Fitting a nanobody to a helical surface of FlgN

This site on FlgN from Opitutaceae mixes leucine, isoleucine and alanine with charged side chains, all displayed on helices. A binder has to cover the nonpolar surface without stripping water from charges that it cannot pair. The binder here is a 115-residue nanobody.

Target sequence: MNNTATACEELLAALREELAGYGGVLALFDEQQTHLWNRDAARVAATAVAIDEMMQTVSRQRSVREAWVAGFARARQRPATSTLLDLLPLFPEDTQILLRALVTEISRLLRRVRRRARQNHQLLTRVCQLHHELLALVRPDSRADSTYSADGRLPAPAGSTLRIAG

Starting nanobody: QVQLVESGGGLVQAGGSLRLSCAASGFTFNPILMAWYRQAPGKEREWVAAIEVADGETKYADSVKGRFTISRDNAKNTVYLQMNSLKPEDTAVYYCYVLSLNHYWGQGTQVTVSA

Backbone model:
């Protein structure tokens, strides 16, 4: 019986950390956009690194939470593929309200993160392309394979990869 | 810094009404849920009512359904609890709760319902 109370606290804390992570990513995108507007390439690069690092951290937190949810489901003789929404009736009513609110907001922030990542990917790709073109003018033998890679080191522009599936 | 300012508590006779309010300020990330909890002497804190900010959906504990109404000022981060048909068992310290990137508790306001 104490397992349910401890489980509630652990899950709520994990979801709040995940939420805070996405909020932090959005704040870094806002900062980066300011640096792009000011043409501050060094700070654009620095915030790109910070965004990538924070996205990796959030991805790890999400994976840990998903594993926790699968373990919780198995412990209650539910399929390991159960979503958090499938498991909601197993929680106290006030906890269900908090969980639903957190899941809803995480989904909203993730959509915003994906949108900002696509916009920034397009901008960063163009900036790298222009820098490559400028390097080719100065050093005609420079290779054209020096593309600023935004695939996987920055927030991916992939579709709906976050599932609030617990 | 985040601040929660509660008001509206006091002493009231059974069958009476009170309206609690909680003004929330200082958030850099808008609240996602606002709620009221209460704690009677010698008891654990219990949930009373909640309102989701995004869609205005409300939920109530069974013990207060039909008597209490939670509402929010859409233009401000202020939440209200209209408490009607009060009973002595409603006597408690009432706490404002706000969920954002962190969660926050008010310092509580005393509600006393005399027989």
């Amino acid at each position: 019986m104490n397992n349910t109370a401890t489980a509630c606290e652990e899950l709520l804390a994990a979801l709040r950390e995940e939420l805070a992570g996405y909020g932090g990513v959005l704040a870094l995108f806002d900062e980066q956009q300011t640096h792009l507007w000011n043409r501050d390439a060094a700070r654009v690069a620095a915030t790109a690194v910070a965004i990538d690092e924070m996205m990796q951290t959030v991805s790890r937190q999400r994976s840990v939470r998903e594993a926790w949810v699968a373990g919780f489901a198995r412990a209650r003789q539910r399929p390991a593929t159960s979503t958090l929404l499938d498991l909601l009736p197993l929680f106290p009513e006030d906890t269900q309200i908090l969980l639903r609110a957190l899941v809803t907001e995480i989904s909203r922030l993730l959509r915003r993160v994906r949108r900002r990542a696509r916009q920034n990917h397009q901008l960063l790709t163009r900036v790298c392309q222009l820098h490559h073109e400028l390097l080719a003018l100065v050093r005609p033998d420079s290779r054209a394979d020096s593309t600023y890679s935004a695939d996987g080191r920055l927030p991916a522009p992939a579709g709906s990869t976050l599932r609030i599936a617990g | 810094q985040v601040q929660l300012v509660e008001s509206g508590g006091g002493l009231v006779q059974a069958g009476g009404s009170l309206r609690l309010s909680c003004a929330a300020s200082g958030f850099t990330f808008n609240p996602i849920l606002m709620a009221w909890y209460r704690q009677a002497p010698g008891k654990e804190r219990e949930w009373v009512a909640a309102i989701e900010v995004a869609d205005g959906e409300t939920k109530y504990a069974d013990s207060v359904k039909g008597r209490f109404t939670i509402s929010r000022d859409n233009a401000k981060n202020t939440v209200y609890l209209q408490m009607n048909s009060l009973k002595p068992e409603d006597t408690a310290v009432y706490y404002c709760y706000v969920l954002s990137l962190n969660h926050y508790w008010g310092q509580g306001t005393q509600v006393t319902v005399s027989a």

Numbering is sequential along each chain and follows no antibody scheme. All structures and outcomes are computed rather than measured, with each effect judged by comparing predicted interfaces.

At the start, the nanobody's CDR1 lies along the target helix spanning I97 to L109, its framework meets target E93, D94 and I97, and its CDR3 reaches target R16, L19 and A20. Every mutation is in the nanobody, and each trial is compared with the parent sequence, meaning the best design up to that point.

1. I32M+L99D is predicted to destabilize the complex severely, so the parent sequence stays. In the parent, I32 of CDR1 rests on target L102 and E105, and L99 of CDR3 on target R16 and L102. The variant has no reliable pose from which to read new contacts. Burying aspartate beside a leucine could be costly, but its effect cannot be separated from the methionine's.

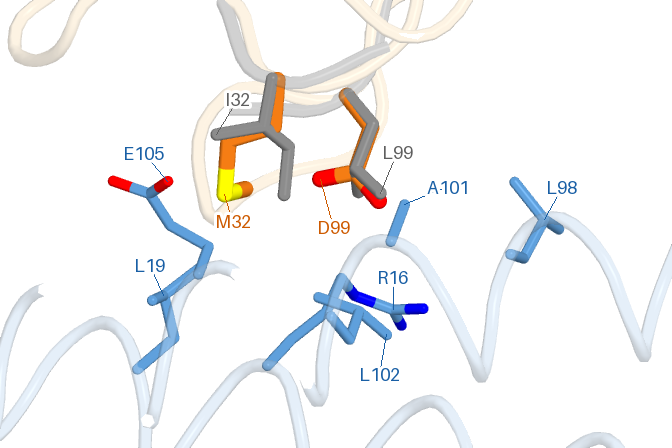
I32M+L99D laid onto the parent's pose near target R16, L102 and E105, with old side chains gray, new ones orange and target residues blue. Only one of the repeated predictions is pictured each time, with dashes for its possible hydrogen bonds; only those that persist from model to model count as bonds in the text.

2. F29Y is predicted to stabilize the complex and is carried forward. The CDR1 phenylalanine lies against target E105 and L109. Tyrosine keeps both contacts and adds a hydrogen bond to that glutamate. The likely benefit is that the hydroxyl gives the carboxylate a partner at no cost in ring packing.

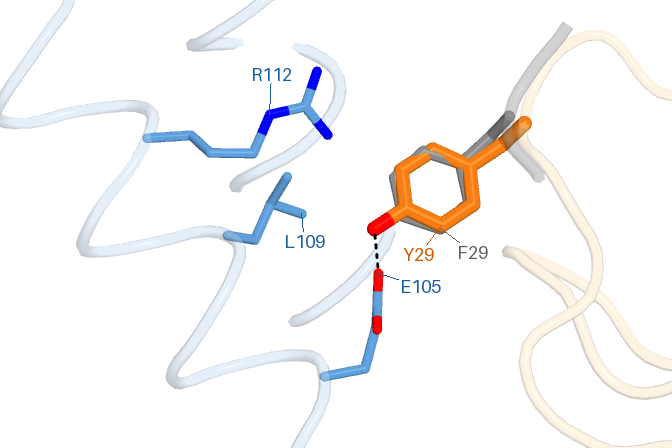
F29Y beside target E105, L109 and R112.

3. With Y29R, the prediction is a less stable complex, and tyrosine stays. Arginine could in principle pair with target E105, but here it only grazes target G23 and A27. Both the hydrogen bond and the ring's packing are gone, which probably accounts for the decline.

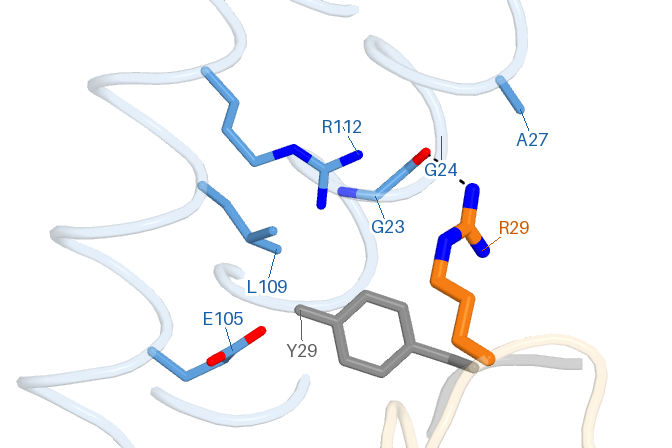
Y29R with target G23, A27, E105 and L109.

4. Together, K59F+H103E are predicted to stabilize the complex, and both enter the parent sequence. In CDR2, phenylalanine takes over lysine's contact with target I97, giving that side chain a nonpolar neighbor. In CDR3, glutamate lies against target R16 as histidine does, and adds a salt bridge. Both changes make chemical sense, but this trial cannot divide the credit.

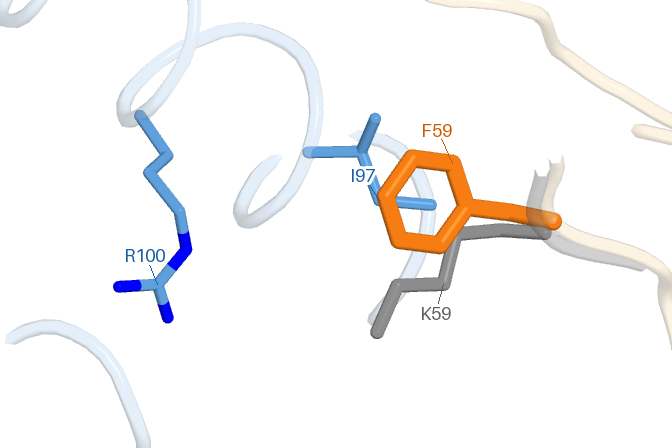
K59F next to target I97 and R100.

5. L33A gives a predicted gain in stability and is kept. The CDR1 leucine contacts target I97 and L98, whereas alanine only skims target L98 and A101. Meanwhile, nanobody A50 comes into contact with target I97. One reading is that removing bulk lets the neighboring surface settle closer to the helix.

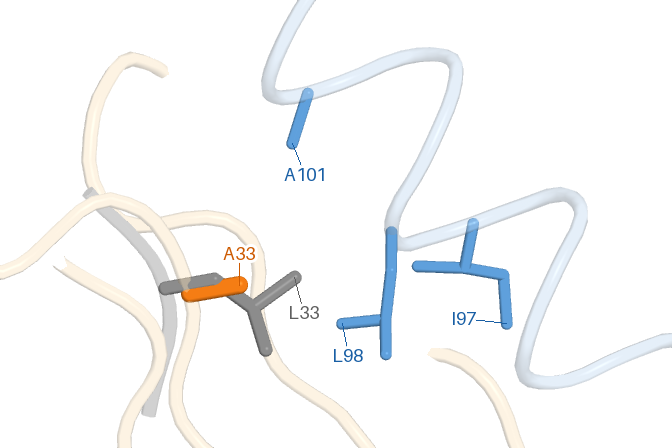
L33A facing target I97, L98 and A101.

6. E52I+N102G leaves predicted stability about the same and is not adopted. In CDR2, E52 touches target A101, and isoleucine extends that contact to target I97. Position 102 in CDR3 hardly reaches target R16 as either asparagine or glycine. The extra nonpolar contact brings no evident benefit to the pair.

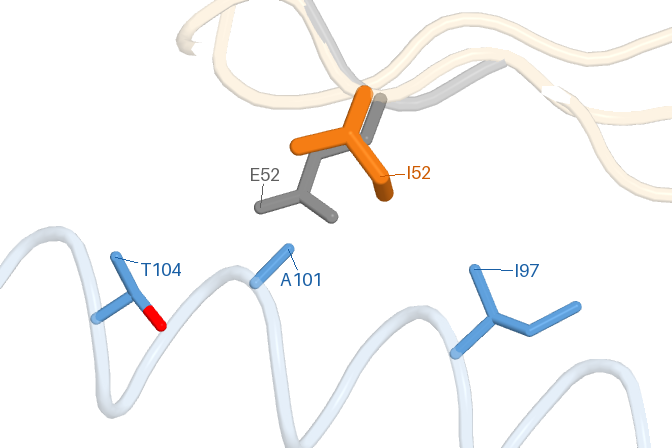
E52I near target I97, A101 and T104.

7. L99F is predicted to destabilize the complex, so leucine remains. The ring keeps leucine's contacts with target R16, L98 and L102 and also reaches target L12. However, nanobody E103 loses its salt bridge to target R16, and nanobody Y37 its packing against target D94. The larger side chain seems to fit only by disturbing other parts of the interface.

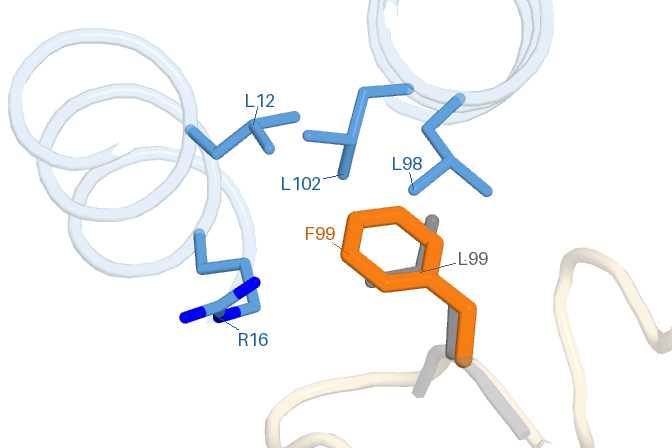
L99F among target L12, R16, L98 and L102.

8. For L101Y+E103I, the predicted effect is destabilizing, and neither is kept. Tyrosine preserves the CDR3 leucine's packing against target L19 and A20 and its backbone hydrogen bond to target R16. Isoleucine still touches that arginine but cannot form a salt bridge. Farther away, nanobody Y29 loses its hold on target L19 and E105, including the hydrogen bond. Any of these losses could contribute.

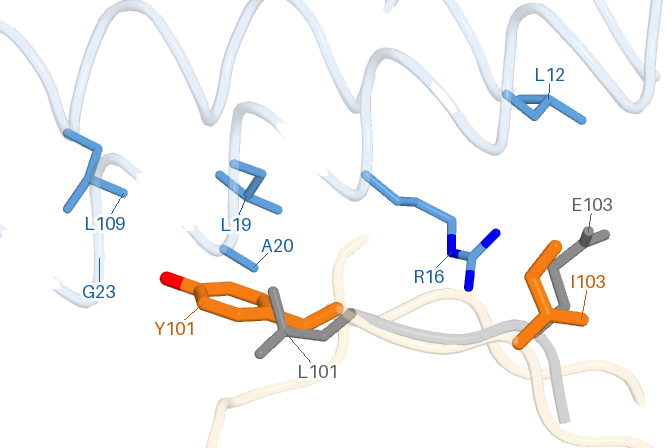
L101Y+E103I with target R16, L19 and A20.

9. L101N lowers the predicted stability of the complex and is dropped. Leucine covers target L19 and A20 and makes a backbone hydrogen bond to target R16, while asparagine makes only glancing contact with target R16 and L19. This suggests that a sizable hydrophobic side chain both covers the patch and holds the loop's backbone in place.

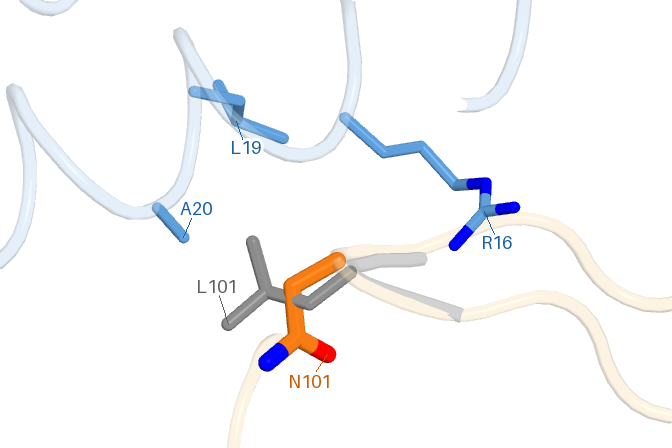
L101N beside target R16, L19 and A20.

10. Y97R is predicted to destabilize the complex, leaving the parent sequence unchanged. This CDR3 position trades tyrosine's packing against target L98 for a salt bridge with target D94. Charged groups must shed water to pair, and the new bridge apparently does not repay both that cost and the lost nonpolar contact.

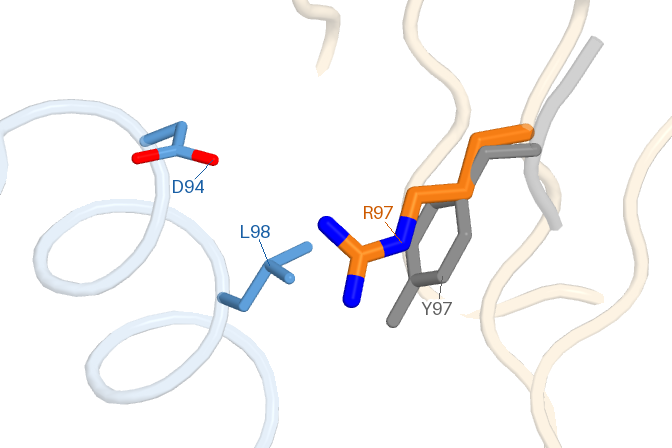
Y97R with target D94 and L98.

11. N102G alone has essentially no predicted effect on stability, and asparagine stays. Both residues merely brush target R16, so this side chain probably contributes little to the interface.

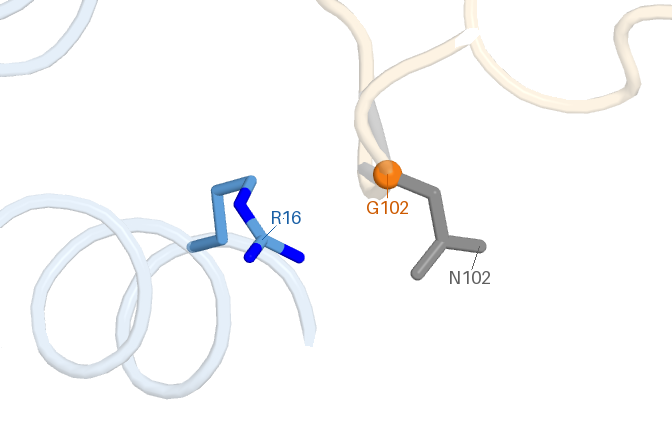
N102G near target R16.

12. With N30K+E52I, the complex is predicted to be about as stable as before, and the pair is set aside. N30 in CDR1 has no consistent target contact, while lysine forms a salt bridge with target E105 but also approaches the positive charge of target R108. Isoleucine again adds target I97 to the contact with target A101, and nanobody F59 picks up target R100. Repulsion may offset these additions, or they may simply be worth little.

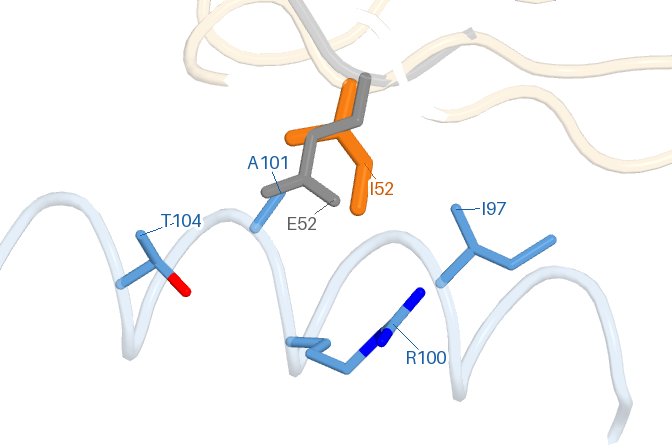
E52I alongside target I97, R100, A101 and T104.

13. I32V is predicted to be roughly neutral, so isoleucine is retained. In the current parent, I32 sits against target A101 and E105. Valine keeps both contacts and also touches target L102. The two branched, nonpolar side chains appear to do the same job.

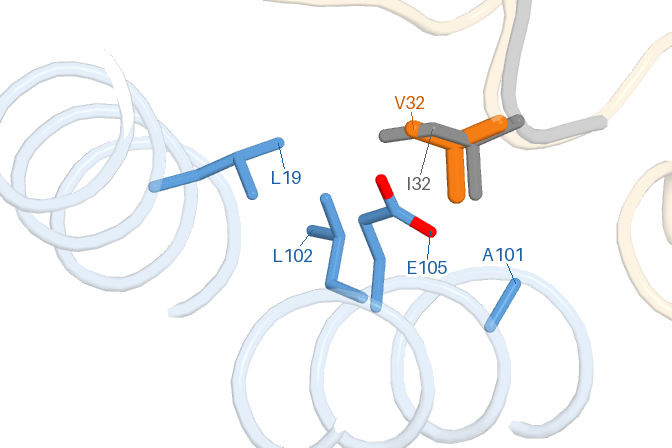
I32V against target A101, L102 and E105.

14. On its own, N30K makes no appreciable difference to predicted stability and is not carried forward. Lysine again forms a salt bridge with target E105 where asparagine has no steady partner. An exposed ion pair competes with water, and this glutamate already has a hydrogen bond from nanobody Y29, which may explain the lack of gain.

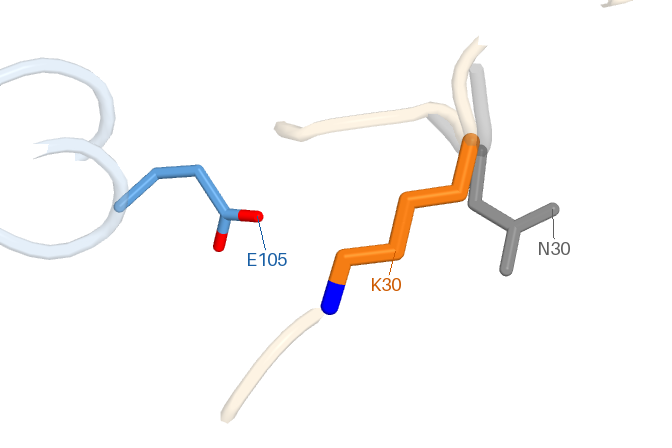
N30K with target E105.

15. I32Y is predicted to destabilize the complex greatly and is discarded. The nanobody adopts a different pose, in which position 32 leaves target A101 and E105 for target Q122 and R126. Since isoleucine and valine both fit the original site, a plausible inference is that it has no room for an aromatic ring.

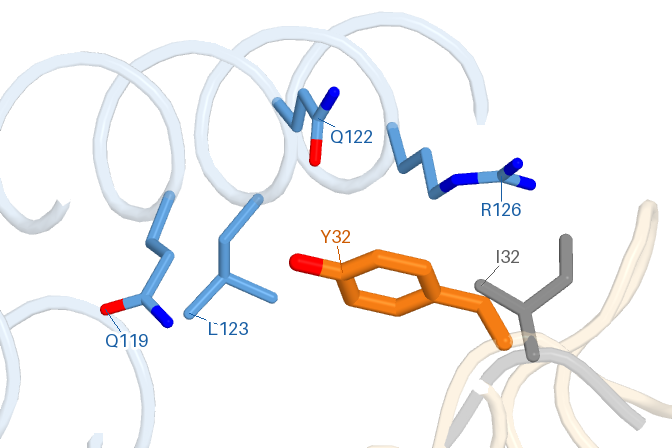
I32Y near target Q122 and R126, with the parent nanobody laid onto the new pose.

16. E103W brings a large predicted destabilization, so glutamate stays. Tryptophan still lies against target R16, but the salt bridge disappears, as does the contact between nanobody L99 and that arginine. Losing the charge and adding bulk probably both hurt.

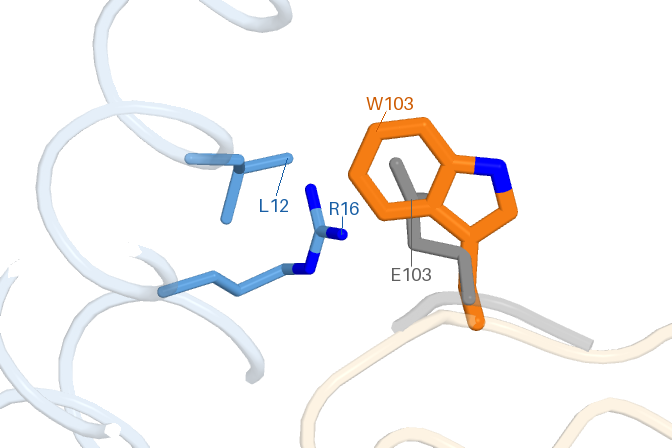
E103W beside target L12 and R16.

17. F59G leaves the complex at about the same predicted stability, and the parent keeps phenylalanine. Glycine gives up nearly all of the ring's contact with target I97. However, nanobody E52 now reaches target I97 and R100, and nanobody I32 reaches target L102. These adjustments may compensate, making the ring dispensable.

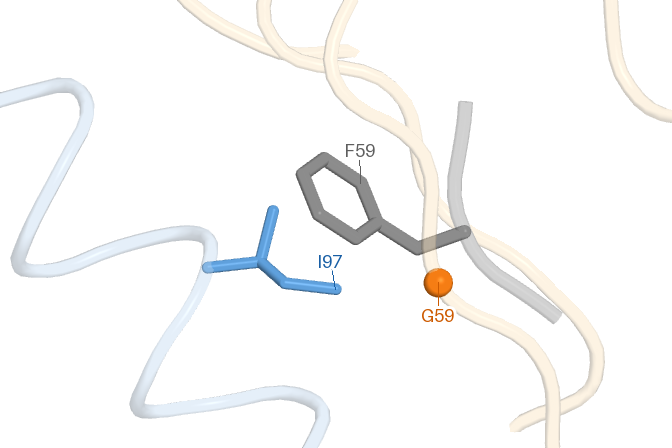
F59G next to target I97.

18. A33E is predicted to destabilize the complex sharply and is rejected. Alanine sits just within reach of target L98 and A101, whereas glutamate forms salt bridges with target R114 and R118 in a different pose. The original site is nonpolar and apparently tight, so it probably cannot accommodate a longer, charged side chain.

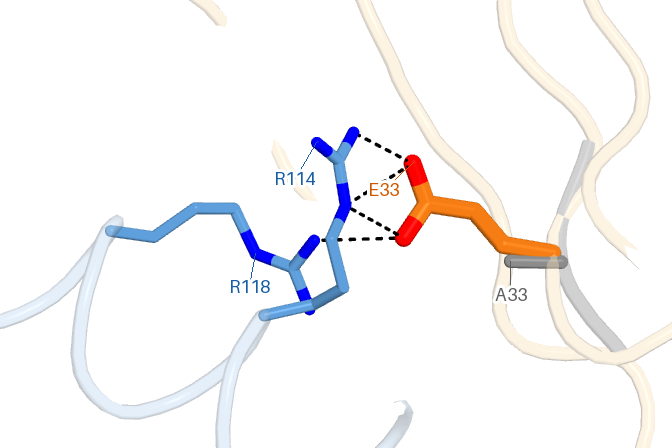
A33E near target R114 and R118, with the parent nanobody laid onto the new pose.

The best design overall is the one reached in trial 5, carrying F29Y+L33A+K59F+H103E. Its complex is predicted to be far more stable than the starting one, and its interface is modelled with confidence.

Final nanobody: QVQLVESGGGLVQAGGSLRLSCAASGFTYNPIAMAWYRQAPGKEREWVAAIEVADGETFYADSVKGRFTISRDNAKNTVYLQMNSLKPEDTAVYYCYVLSLNEYWGQGTQVTVSA

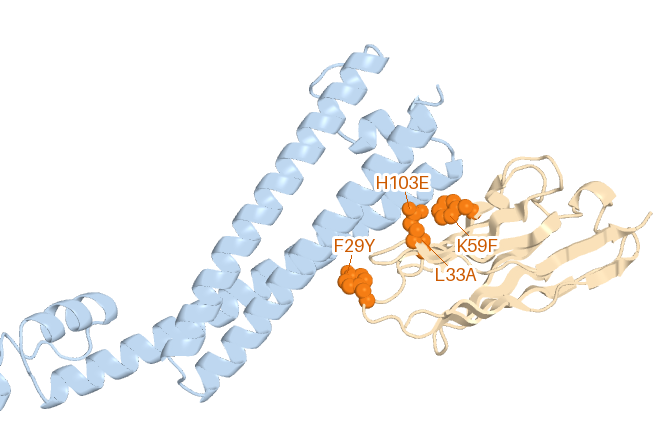
The final complex, with FlgN pale blue, the nanobody pale orange and the side chains that differ from the start as orange spheres.

Against this target, the predictions favor closely fitted nonpolar packing with a few well-placed polar partners. In CDR3, that means tyrosine at 97 against target L98, leucine at 99 against target R16, L98 and L102, and leucine at 101 over target L19 and A20. In CDR1, they favor isoleucine or valine at 32 and a small residue, alanine, at 33.

The preferred polar partners are tyrosine at nanobody position 29, hydrogen bonded to target E105, and glutamate at 103, paired with target R16. The framework also contributes, with Y37 hydrogen bonded to target D94 and W47 covering target E93, D94 and I97, although neither position is varied. Nanobody positions 30, 52, 59 and 102 tolerate the substitutions tried.

The predictions disfavor aromatic bulk at nanobody positions 32 and 99, tryptophan at 103, an acid at 33, a small polar residue at 101, and arginine in place of the tyrosines at 29 and 97. An added contact or salt bridge is not enough by itself, and the models favor one only where the surrounding fit survives.